# Designing a minibinder against a Trm112p-like protein

The surface this binder covers, on a Trm112p-like protein from flowering plants (Mesangiospermae), joins a largely hydrophobic patch of helices to neighbouring loops, with charged side chains around the rim. The binder is a helical miniprotein of 91 residues.

Target sequence: MRLFTHNMLSSNIKGVSNGFPLRIEVEQVLEKQVDFNPDFVKNLFPKLEWKALVDGARTLGYAELPEEADSSMLESEEFLRKVHHALLELHLEEGALTCPETGRKFPVTKGIPNMLLHEDEV

Starting binder: QKKKREEREYLIDEFIEIFVKKFKKYFGLDDEEDIEEFVEYFRRYFYYPPGLNIKWLLEIIKEIDEELIKVFAKIFLDELEDFIELIEEEQ

Folding the sequences together gives this model.
Amino acid sequence: MRLFTHNMLSSNIKGVSNGFPLRIEVEQVLEKQVDFNPDFVKNLFPKLEWKALVDGARTLGYAELPEEADSSMLESEEFLRKVHHALLELHLEEGALTCPETGRKFPVTKGIPNMLLHEDEV
Amino acid sequence: QKKKREEREYLIDEFIEIFVKKFKKYFGLDDEEDIEEFVEYFRRYFYYPPGLNIKWLLEIIKEIDEELIKVFAKIFLDELEDFIELIEEEQ
Repeated sequence: MRLFTHNMLSSNIKGVSNGFPLRIEVEQVLEKQVDFNPDFVKNLFPKLEWKALVDGARTLGYAELPEEADSSMLESEEFLRKVHHALLELHLEEGALTCPETGRKFPVTKGIPNMLLHEDEV
Repeated sequence: QKKKREEREYLIDEFIEIFVKKFKKYFGLDDEEDIEEFVEYFRRYFYYPPGLNIKWLLEIIKEIDEELIKVFAKIFLDELEDFIELIEEEQ
């Protein structure tokens, strides 16, 4: 699971008012190279939940993202490469995603989050 | 809850319609049977893992340049295909 995917996942369990961000529990992280596209990063930046990306990246072992960021930083190729790396090149291979409100765990195996909800959870 | 699910299903249908129209040839969806099968798997994925922010996905696919959305779609669909295989194995 990439942080790109984590940034768009939330817990939609019945009765949860704020299921975002999912808490990341790490057993294994892999790095996988992705071709750098600076325009993709720039276009995606205003849609990102920035704090969730920074916190998620640190949990996966990448601490080079600034705590706060704005559109003026998009002029820096160095910044764009850091966002690209955190967003697309870090993979949670084994672990869990946890609802921040209920503590419900969604296992991640072979890089795939199992977000299936039971009928009584919807 | 039922009202939210119905709204989500409507948004999923809108996303799928836009996505298929724009990108079917990039994913080898040249045949109407292949398109229908893909759409049914896509709906099943979004129905069972309701954690995906479909509203966010719609905003991106409507506003992004076609070249950039290919990059988005490649990453997203790689993870979607893996997720569909996982769901099928558990059935």

All structures and changes in binding here come from computation, not measurement. Each candidate carries mutations to the current lead, the best design so far, and is compared with it. Residues belong to the binder unless marked as the target's.

## Pro49→Val/Glu79→Phe

Q: What happens when valine enters the loop after helix 2 and phenylalanine enters helix 4?

A: The pair is predicted to improve binding greatly, and becomes the current lead. Val49 keeps proline's contact with target Met115 and adds Pro113, while Phe79, like the glutamate, only grazes the target. Tyr48 newly packs against target Ile112 and Pro113 and hydrogen-bonds to Asn114, though Pro50 loses a hydrogen bond. Removing a rigid proline may let the loop settle, but neither mutation is tested alone.

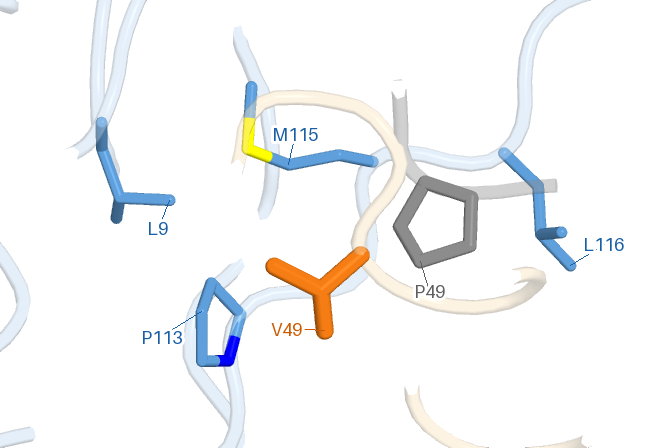
Pro49→Val beside target Pro113 and Met115, with the old side chain gray, the new one orange and target residues blue. Only one of the repeated predictions is pictured each time, with dashes for its possible hydrogen bonds; the text goes by what most predictions agree on, which may be fewer bonds.

## Leu57→Arg/Phe83→Leu

Q: How does arginine in helix 3 fare with leucine in helix 4?

A: They are predicted to impair binding severely, and no reliable complex emerges. Leu57 rests on target Met8 in the lead, and Phe83 on target Ile112. Forcing a charge against methionine is a plausible cause, though both contacts are at stake.

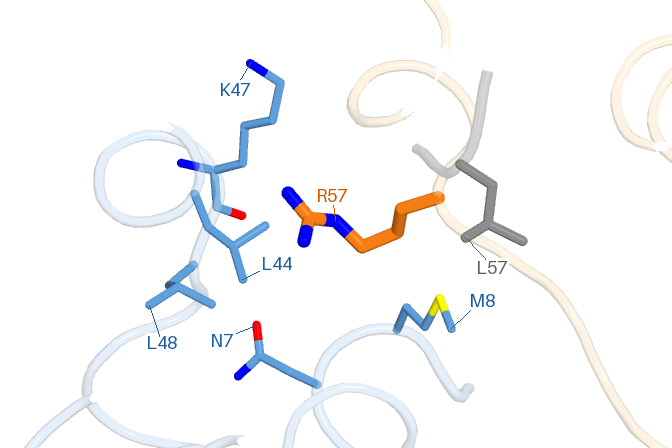
Leu57→Arg, overlaid on the earlier pose, near target Met8, Leu44 and Lys47.

## Leu52→Ala

Q: What does alanine do in the loop before helix 3?

A: It is predicted to impair binding. Leucine covers target Met8 and Leu9, whereas alanine reaches only Met8, and Tyr48 loses its recent gains. So small a side chain probably leaves the loop poorly supported.

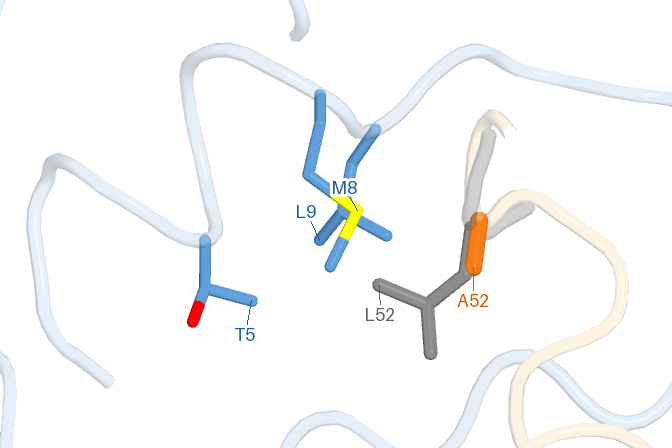
Leu52→Ala near target Met8 and Leu9.

## Asp82→Pro/Leu86→Asp

Q: What follows from these two mutations late in helix 4?

A: They are predicted to impair binding sharply. Pro82 barely reaches target Ile112, Asp86 gives up leucine's packing on target Thr109 and Ile112, and Tyr48 again loses contacts. Proline can distort a helix, and a carboxylate suits a hydrophobic contact poorly, so either could be responsible.

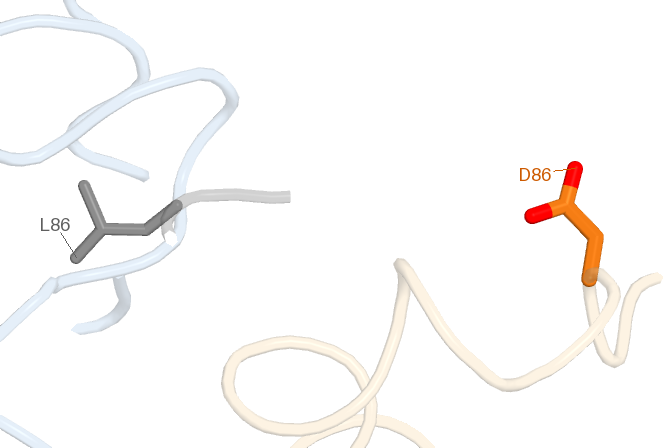
Leu86→Asp, with the old binder overlaid on the new pose and no target residue close enough to draw.

## Phe79→Asp

Q: What if position 79 in helix 4 becomes aspartate?

A: This is predicted to improve binding, and the candidate becomes the current lead. Where phenylalanine merely brushes target Arg2, aspartate forms a salt bridge, and Ile75 regains its packing on that arginine. The original glutamate made no such bridge, so placement seems to matter along with charge.

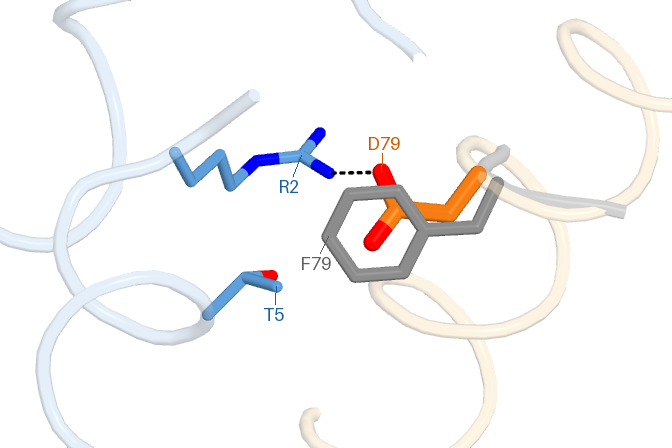
Phe79→Asp beside target Arg2 and Thr5.

## Ile64→Val

Q: Does trimming this residue, in the loop before helix 4, matter?

A: Predicted binding stays about the same. Valine loses isoleucine's contact with target Phe40, which suggests that this contact contributes little.

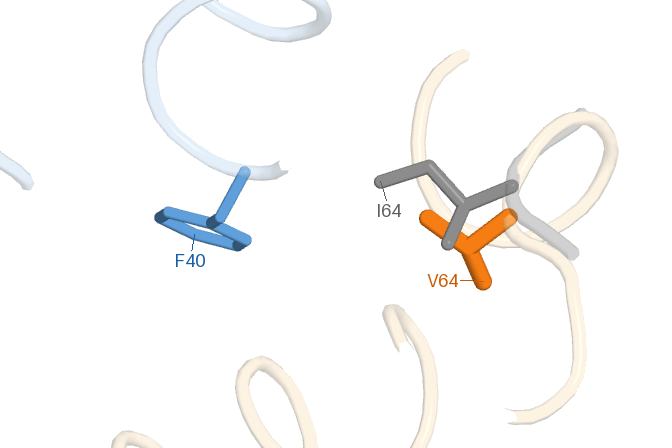
Ile64→Val near target Phe40.

## Tyr48→Trp/Gly51→Tyr

Q: What do larger rings do at the end of helix 2 and in the following loop?

A: They are predicted to impair binding heavily. Trp48 loses tyrosine's packing on target Ile112 and Pro113 and its hydrogen bond to Asn114. Tyr51 touches a broad patch, including target Phe106 and Leu117, but lacks glycine's backbone hydrogen bond to target Ser10. The added bulk may displace the loop despite those new contacts.

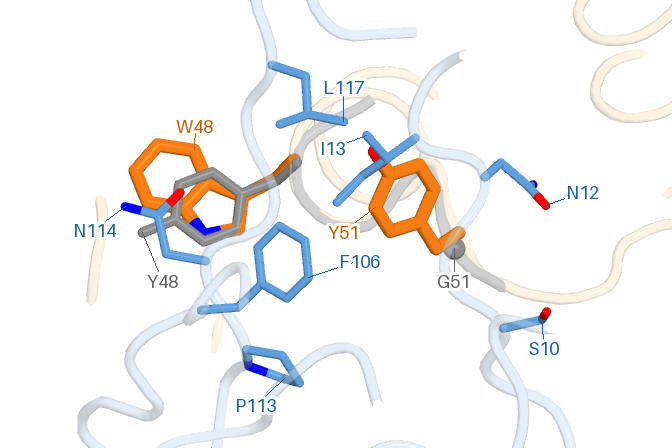
Tyr48→Trp/Gly51→Tyr among target Ser10, Phe106, Pro113, Asn114 and Leu117.

## Arg5→Phe/Lys74→Ala

Q: What comes of removing positive charges from helices 1 and 4?

A: Binding is predicted to be essentially unchanged. Neither residue at position 5 holds the target, and alanine removes only Lys74's glancing contact with target Asp35.

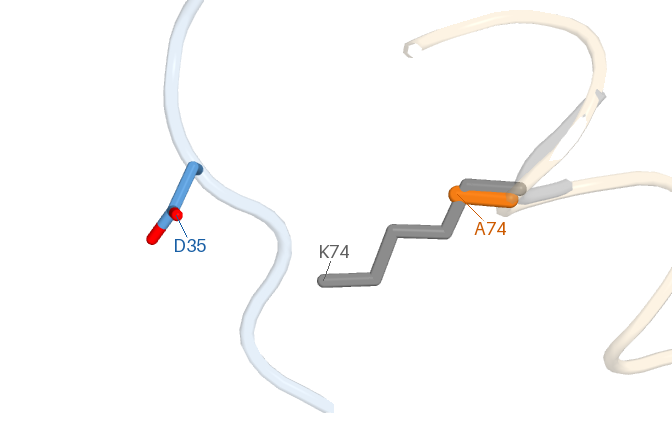
Lys74→Ala near target Asp35.

## Phe83→Tyr

Q: What does adding a hydroxyl to this helix 4 ring do?

A: It is predicted to make little difference to binding. Both rings pack on target Ile112, so the hydroxyl appears to be accommodated.

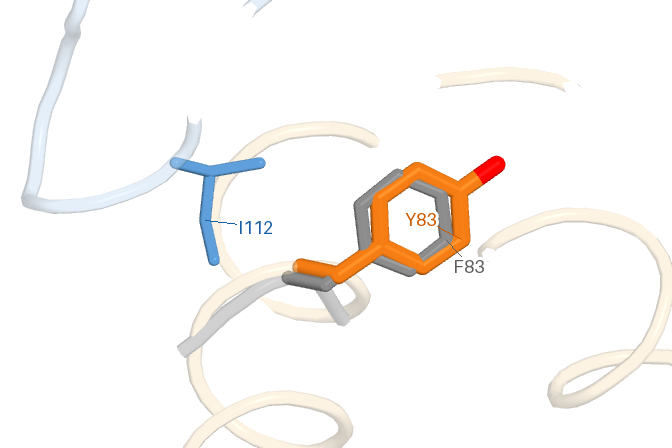
Phe83→Tyr beside target Ile112.

## Tyr45→Asp/Ile60→Thr

Q: How do smaller, polar residues fare in helices 2 and 3?

A: The pair is predicted to impair binding greatly. Asp45 loses tyrosine's light touch on target Ile112, and Thr60 only skims target Leu44 and Lys47, where isoleucine packs. Tyr48 also loses contacts. New hydrogen bonds from Asp79 apparently cannot make up for the lost packing.

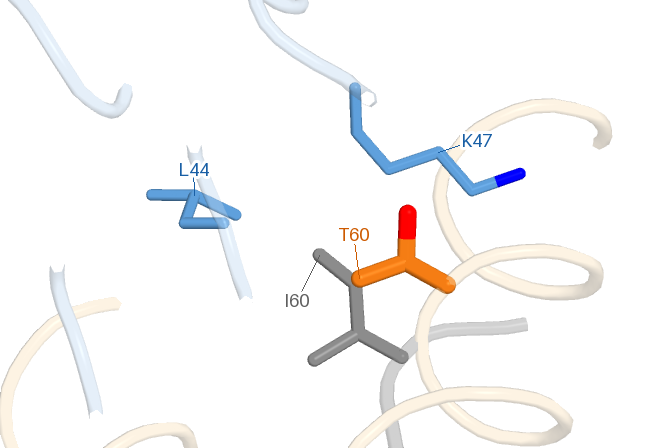
Tyr45→Asp/Ile60→Thr, shown at position 60 near target Leu44 and Lys47.

## Asp82→Pro

Q: What does this helix 4 proline do on its own?

A: Predicted binding holds roughly steady. Position 82 leaves target Ile112, and Asp79 loses its bridge to target Arg2, but Glu85 gains one to target Lys110. Although the lead has since changed, this points to Leu86→Asp as the main problem in the earlier pair.

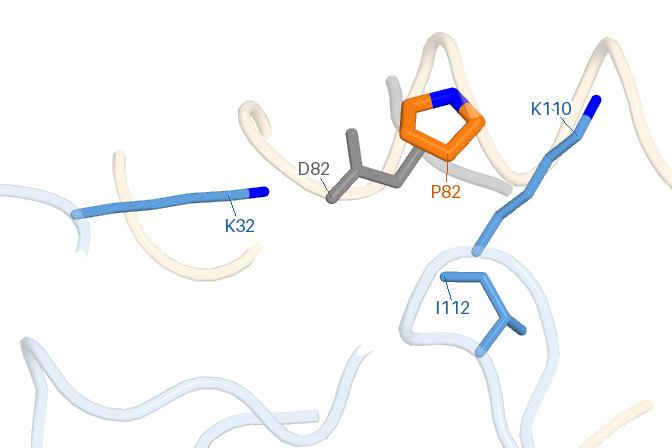
Asp82→Pro near target Lys110 and Ile112.

## Asp78→Gln/Leu86→Phe

Q: What about an amide and an aromatic ring along helix 4?

A: Together they leave predicted binding much as it is. Gln78 replaces a salt bridge to target Arg2 with a hydrogen bond. Phe86 retains leucine's packing on target Thr109 and Ile112 and adds Lys110, consistent with a preference for hydrophobic residues here.

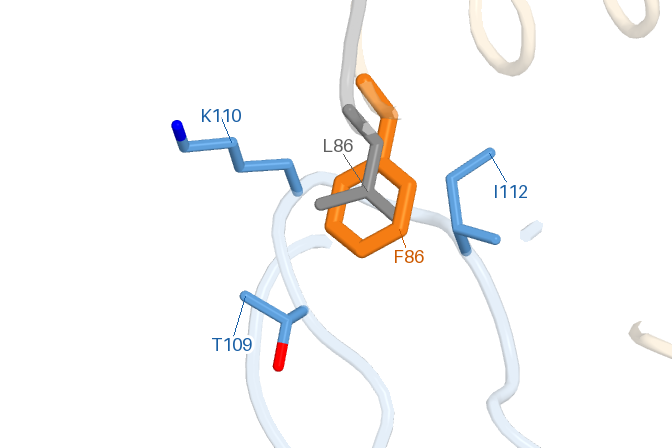
Asp78→Gln/Leu86→Phe, shown at position 86 beside target Thr109, Lys110 and Ile112.

## Ile64→Arg/Phe83→Leu

Q: What happens with arginine before helix 4 and leucine within it?

A: This candidate is predicted to impair binding. Arg64 loses the contact with target Phe40, Leu83 scarcely reaches target Ile112, and Asp65 approaches the like-charged target Asp39. Valine shed the same Phe40 contact harmlessly, so the new charge or the missing ring is the likelier cause.

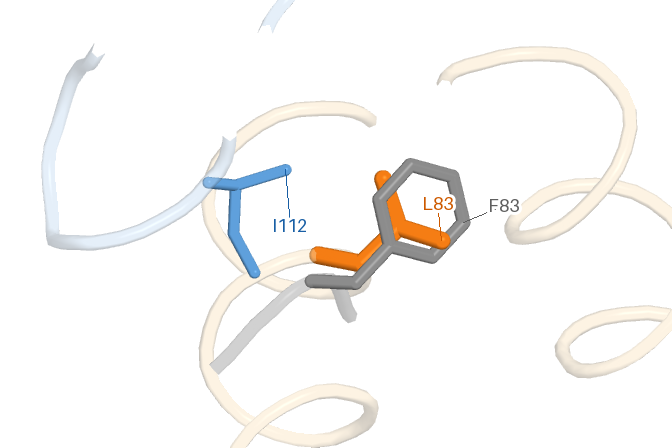
Ile64→Arg/Phe83→Leu, shown at position 83 near target Ile112.

## Gly51→Pro/Phe83→Arg

Q: How does proline in the loop after helix 2 combine with arginine in helix 4?

A: The combination is predicted to impair binding severely. Pro51 loses the backbone hydrogen bond to target Ser10, Arg83 only grazes target Ile112, and Tyr48 loses contacts. Proline has no backbone NH and restricts the turn, which may matter, but its effect is not separated from arginine's.

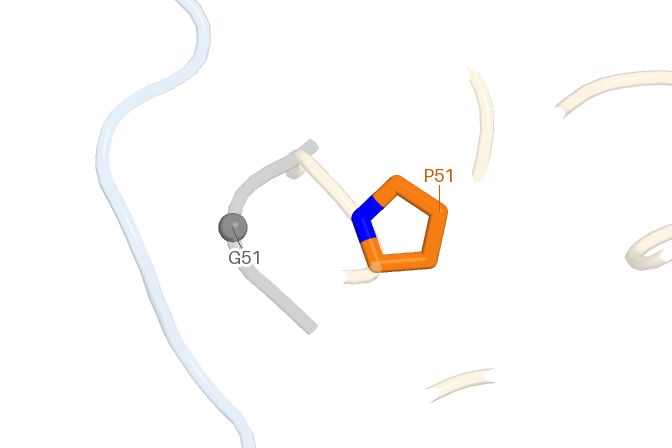
Gly51→Pro, with the old binder overlaid on the new pose and no target residue near enough to show.

## Ile64→Phe/Leu68→Asn

Q: What do a ring and an amide do around the start of helix 4?

A: They are predicted to improve binding, and this candidate becomes the current lead. Phe64 extends from target Phe40 across Asn43, Leu44 and Lys47. Asn68 gives up leucine's contacts with target Asp39 and Asn43, but still packs on Phe40 and hydrogen-bonds to its backbone. Broader packing and a well-placed polar group may both help.

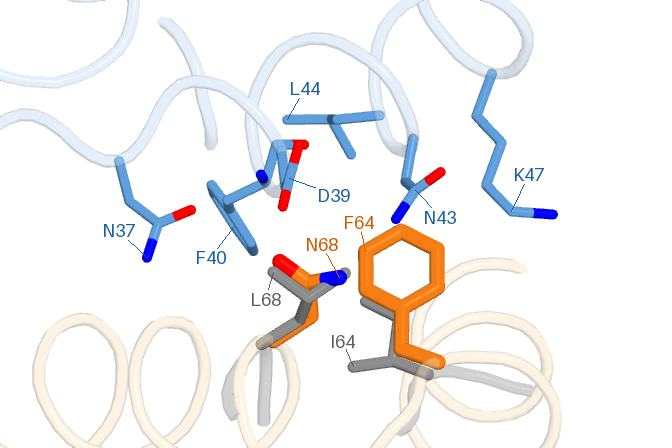
Ile64→Phe/Leu68→Asn beside target Phe40, Asn43, Leu44 and Lys47.

## Glu40→Lys/Tyr48→Arg

Q: What is the effect of two positive residues in helix 2?

A: Binding is predicted to stay about level. Position 40 makes no lasting contact either way. Arg48 keeps the packing on target Asn114 and the backbone hydrogen bond to Met115, but sheds tyrosine's other contacts. A new salt bridge from Arg5 to target Glu119 might compensate.

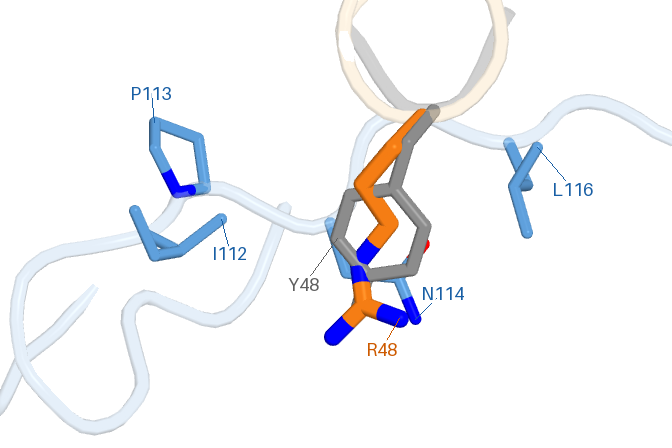
Glu40→Lys/Tyr48→Arg, shown at position 48 near target Ile112, Pro113, Asn114 and Leu116.

## Asp30→Glu

Q: Does lengthening this acidic loop residue matter?

A: No appreciable change in binding is predicted. The charge is preserved, and neither side chain engages the target.

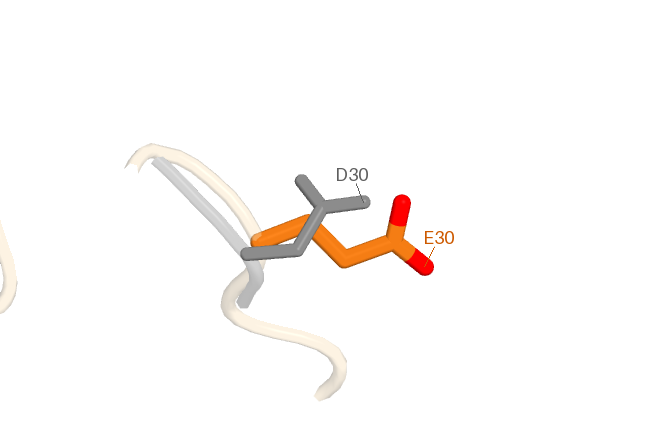
Asp30→Glu, with no target residue close enough to draw.

## Tyr48→Arg/Leu52→Met

Q: What if arginine ends helix 2 and methionine sits in the following loop?

A: Predicted binding is about the same. Arg48 again keeps its backbone bond to target Met115, this time without the Arg5 bridge, so tyrosine's extra contacts seem dispensable. Met52 holds target Met8 but loses Leu9, as alanine did, suggesting that hydrophobic bulk matters more than that particular contact.

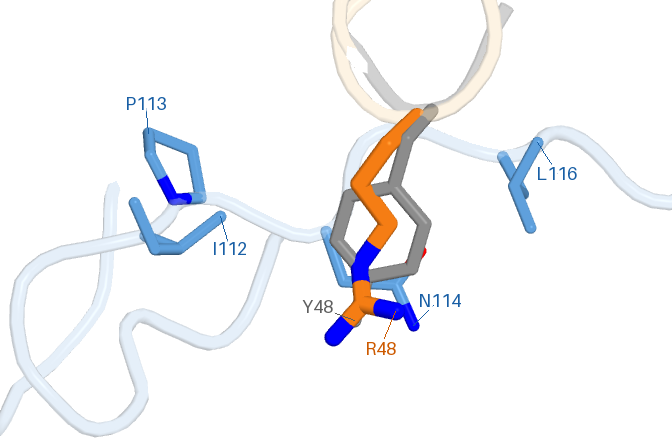
Tyr48→Arg/Leu52→Met, shown at position 48 near target Pro113, Asn114 and Leu116.

## What this target wants from a binder

The best design carries Pro49→Val/Ile64→Phe/Leu68→Asn/Glu79→Asp. Its interface is confidently modelled, and it is predicted to bind far better than the starting design.

Final binder: QKKKREEREYLIDEFIEIFVKKFKKYFGLDDEEDIEEFVEYFRRYFYYVPGLNIKWLLEIIKEFDEENIKVFAKIFLDDLEDFIELIEEEQ

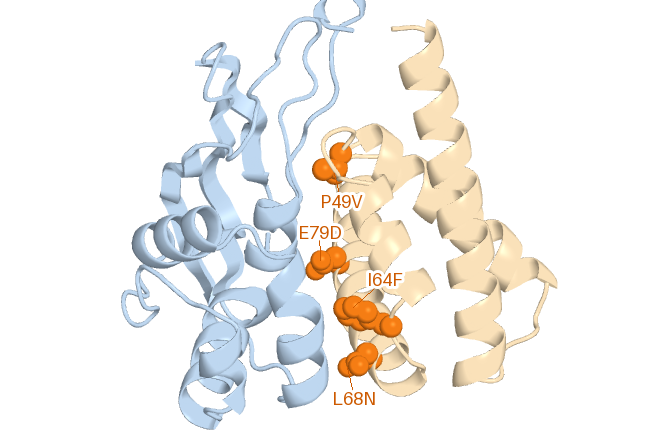
The final complex, with the target pale blue, the binder pale orange and side chains that differ from the start as orange spheres.

The predictions favor a loop that hydrogen-bonds backbone to backbone with target Met115, Ser10 and Met8, through positions 48, 51 and 53. They favor valine at 49, glycine at 51 and a sizeable hydrophobic residue at 52, while 48 accepts tyrosine or arginine.

Over target Phe4, Met8, Phe40 and Leu44, the favored cover is hydrophobic: Trp56, Leu57, Phe64, Val71, Phe72 and Ile75, with Asn68 bonding to the target backbone. Target Ile112 appears to suit an aromatic residue at 83 and leucine or phenylalanine at 86. At the rim, acidic residues pair with target Arg2, Lys47 and Lys110, with the clearest evidence for Asp79.

The predictions argue against shrinking position 52 to alanine. With less certainty, because these mutations come in pairs, they also disfavor replacing Gly51, making 45 and 60 small and polar, or putting charges at 57, 64, 83 or 86.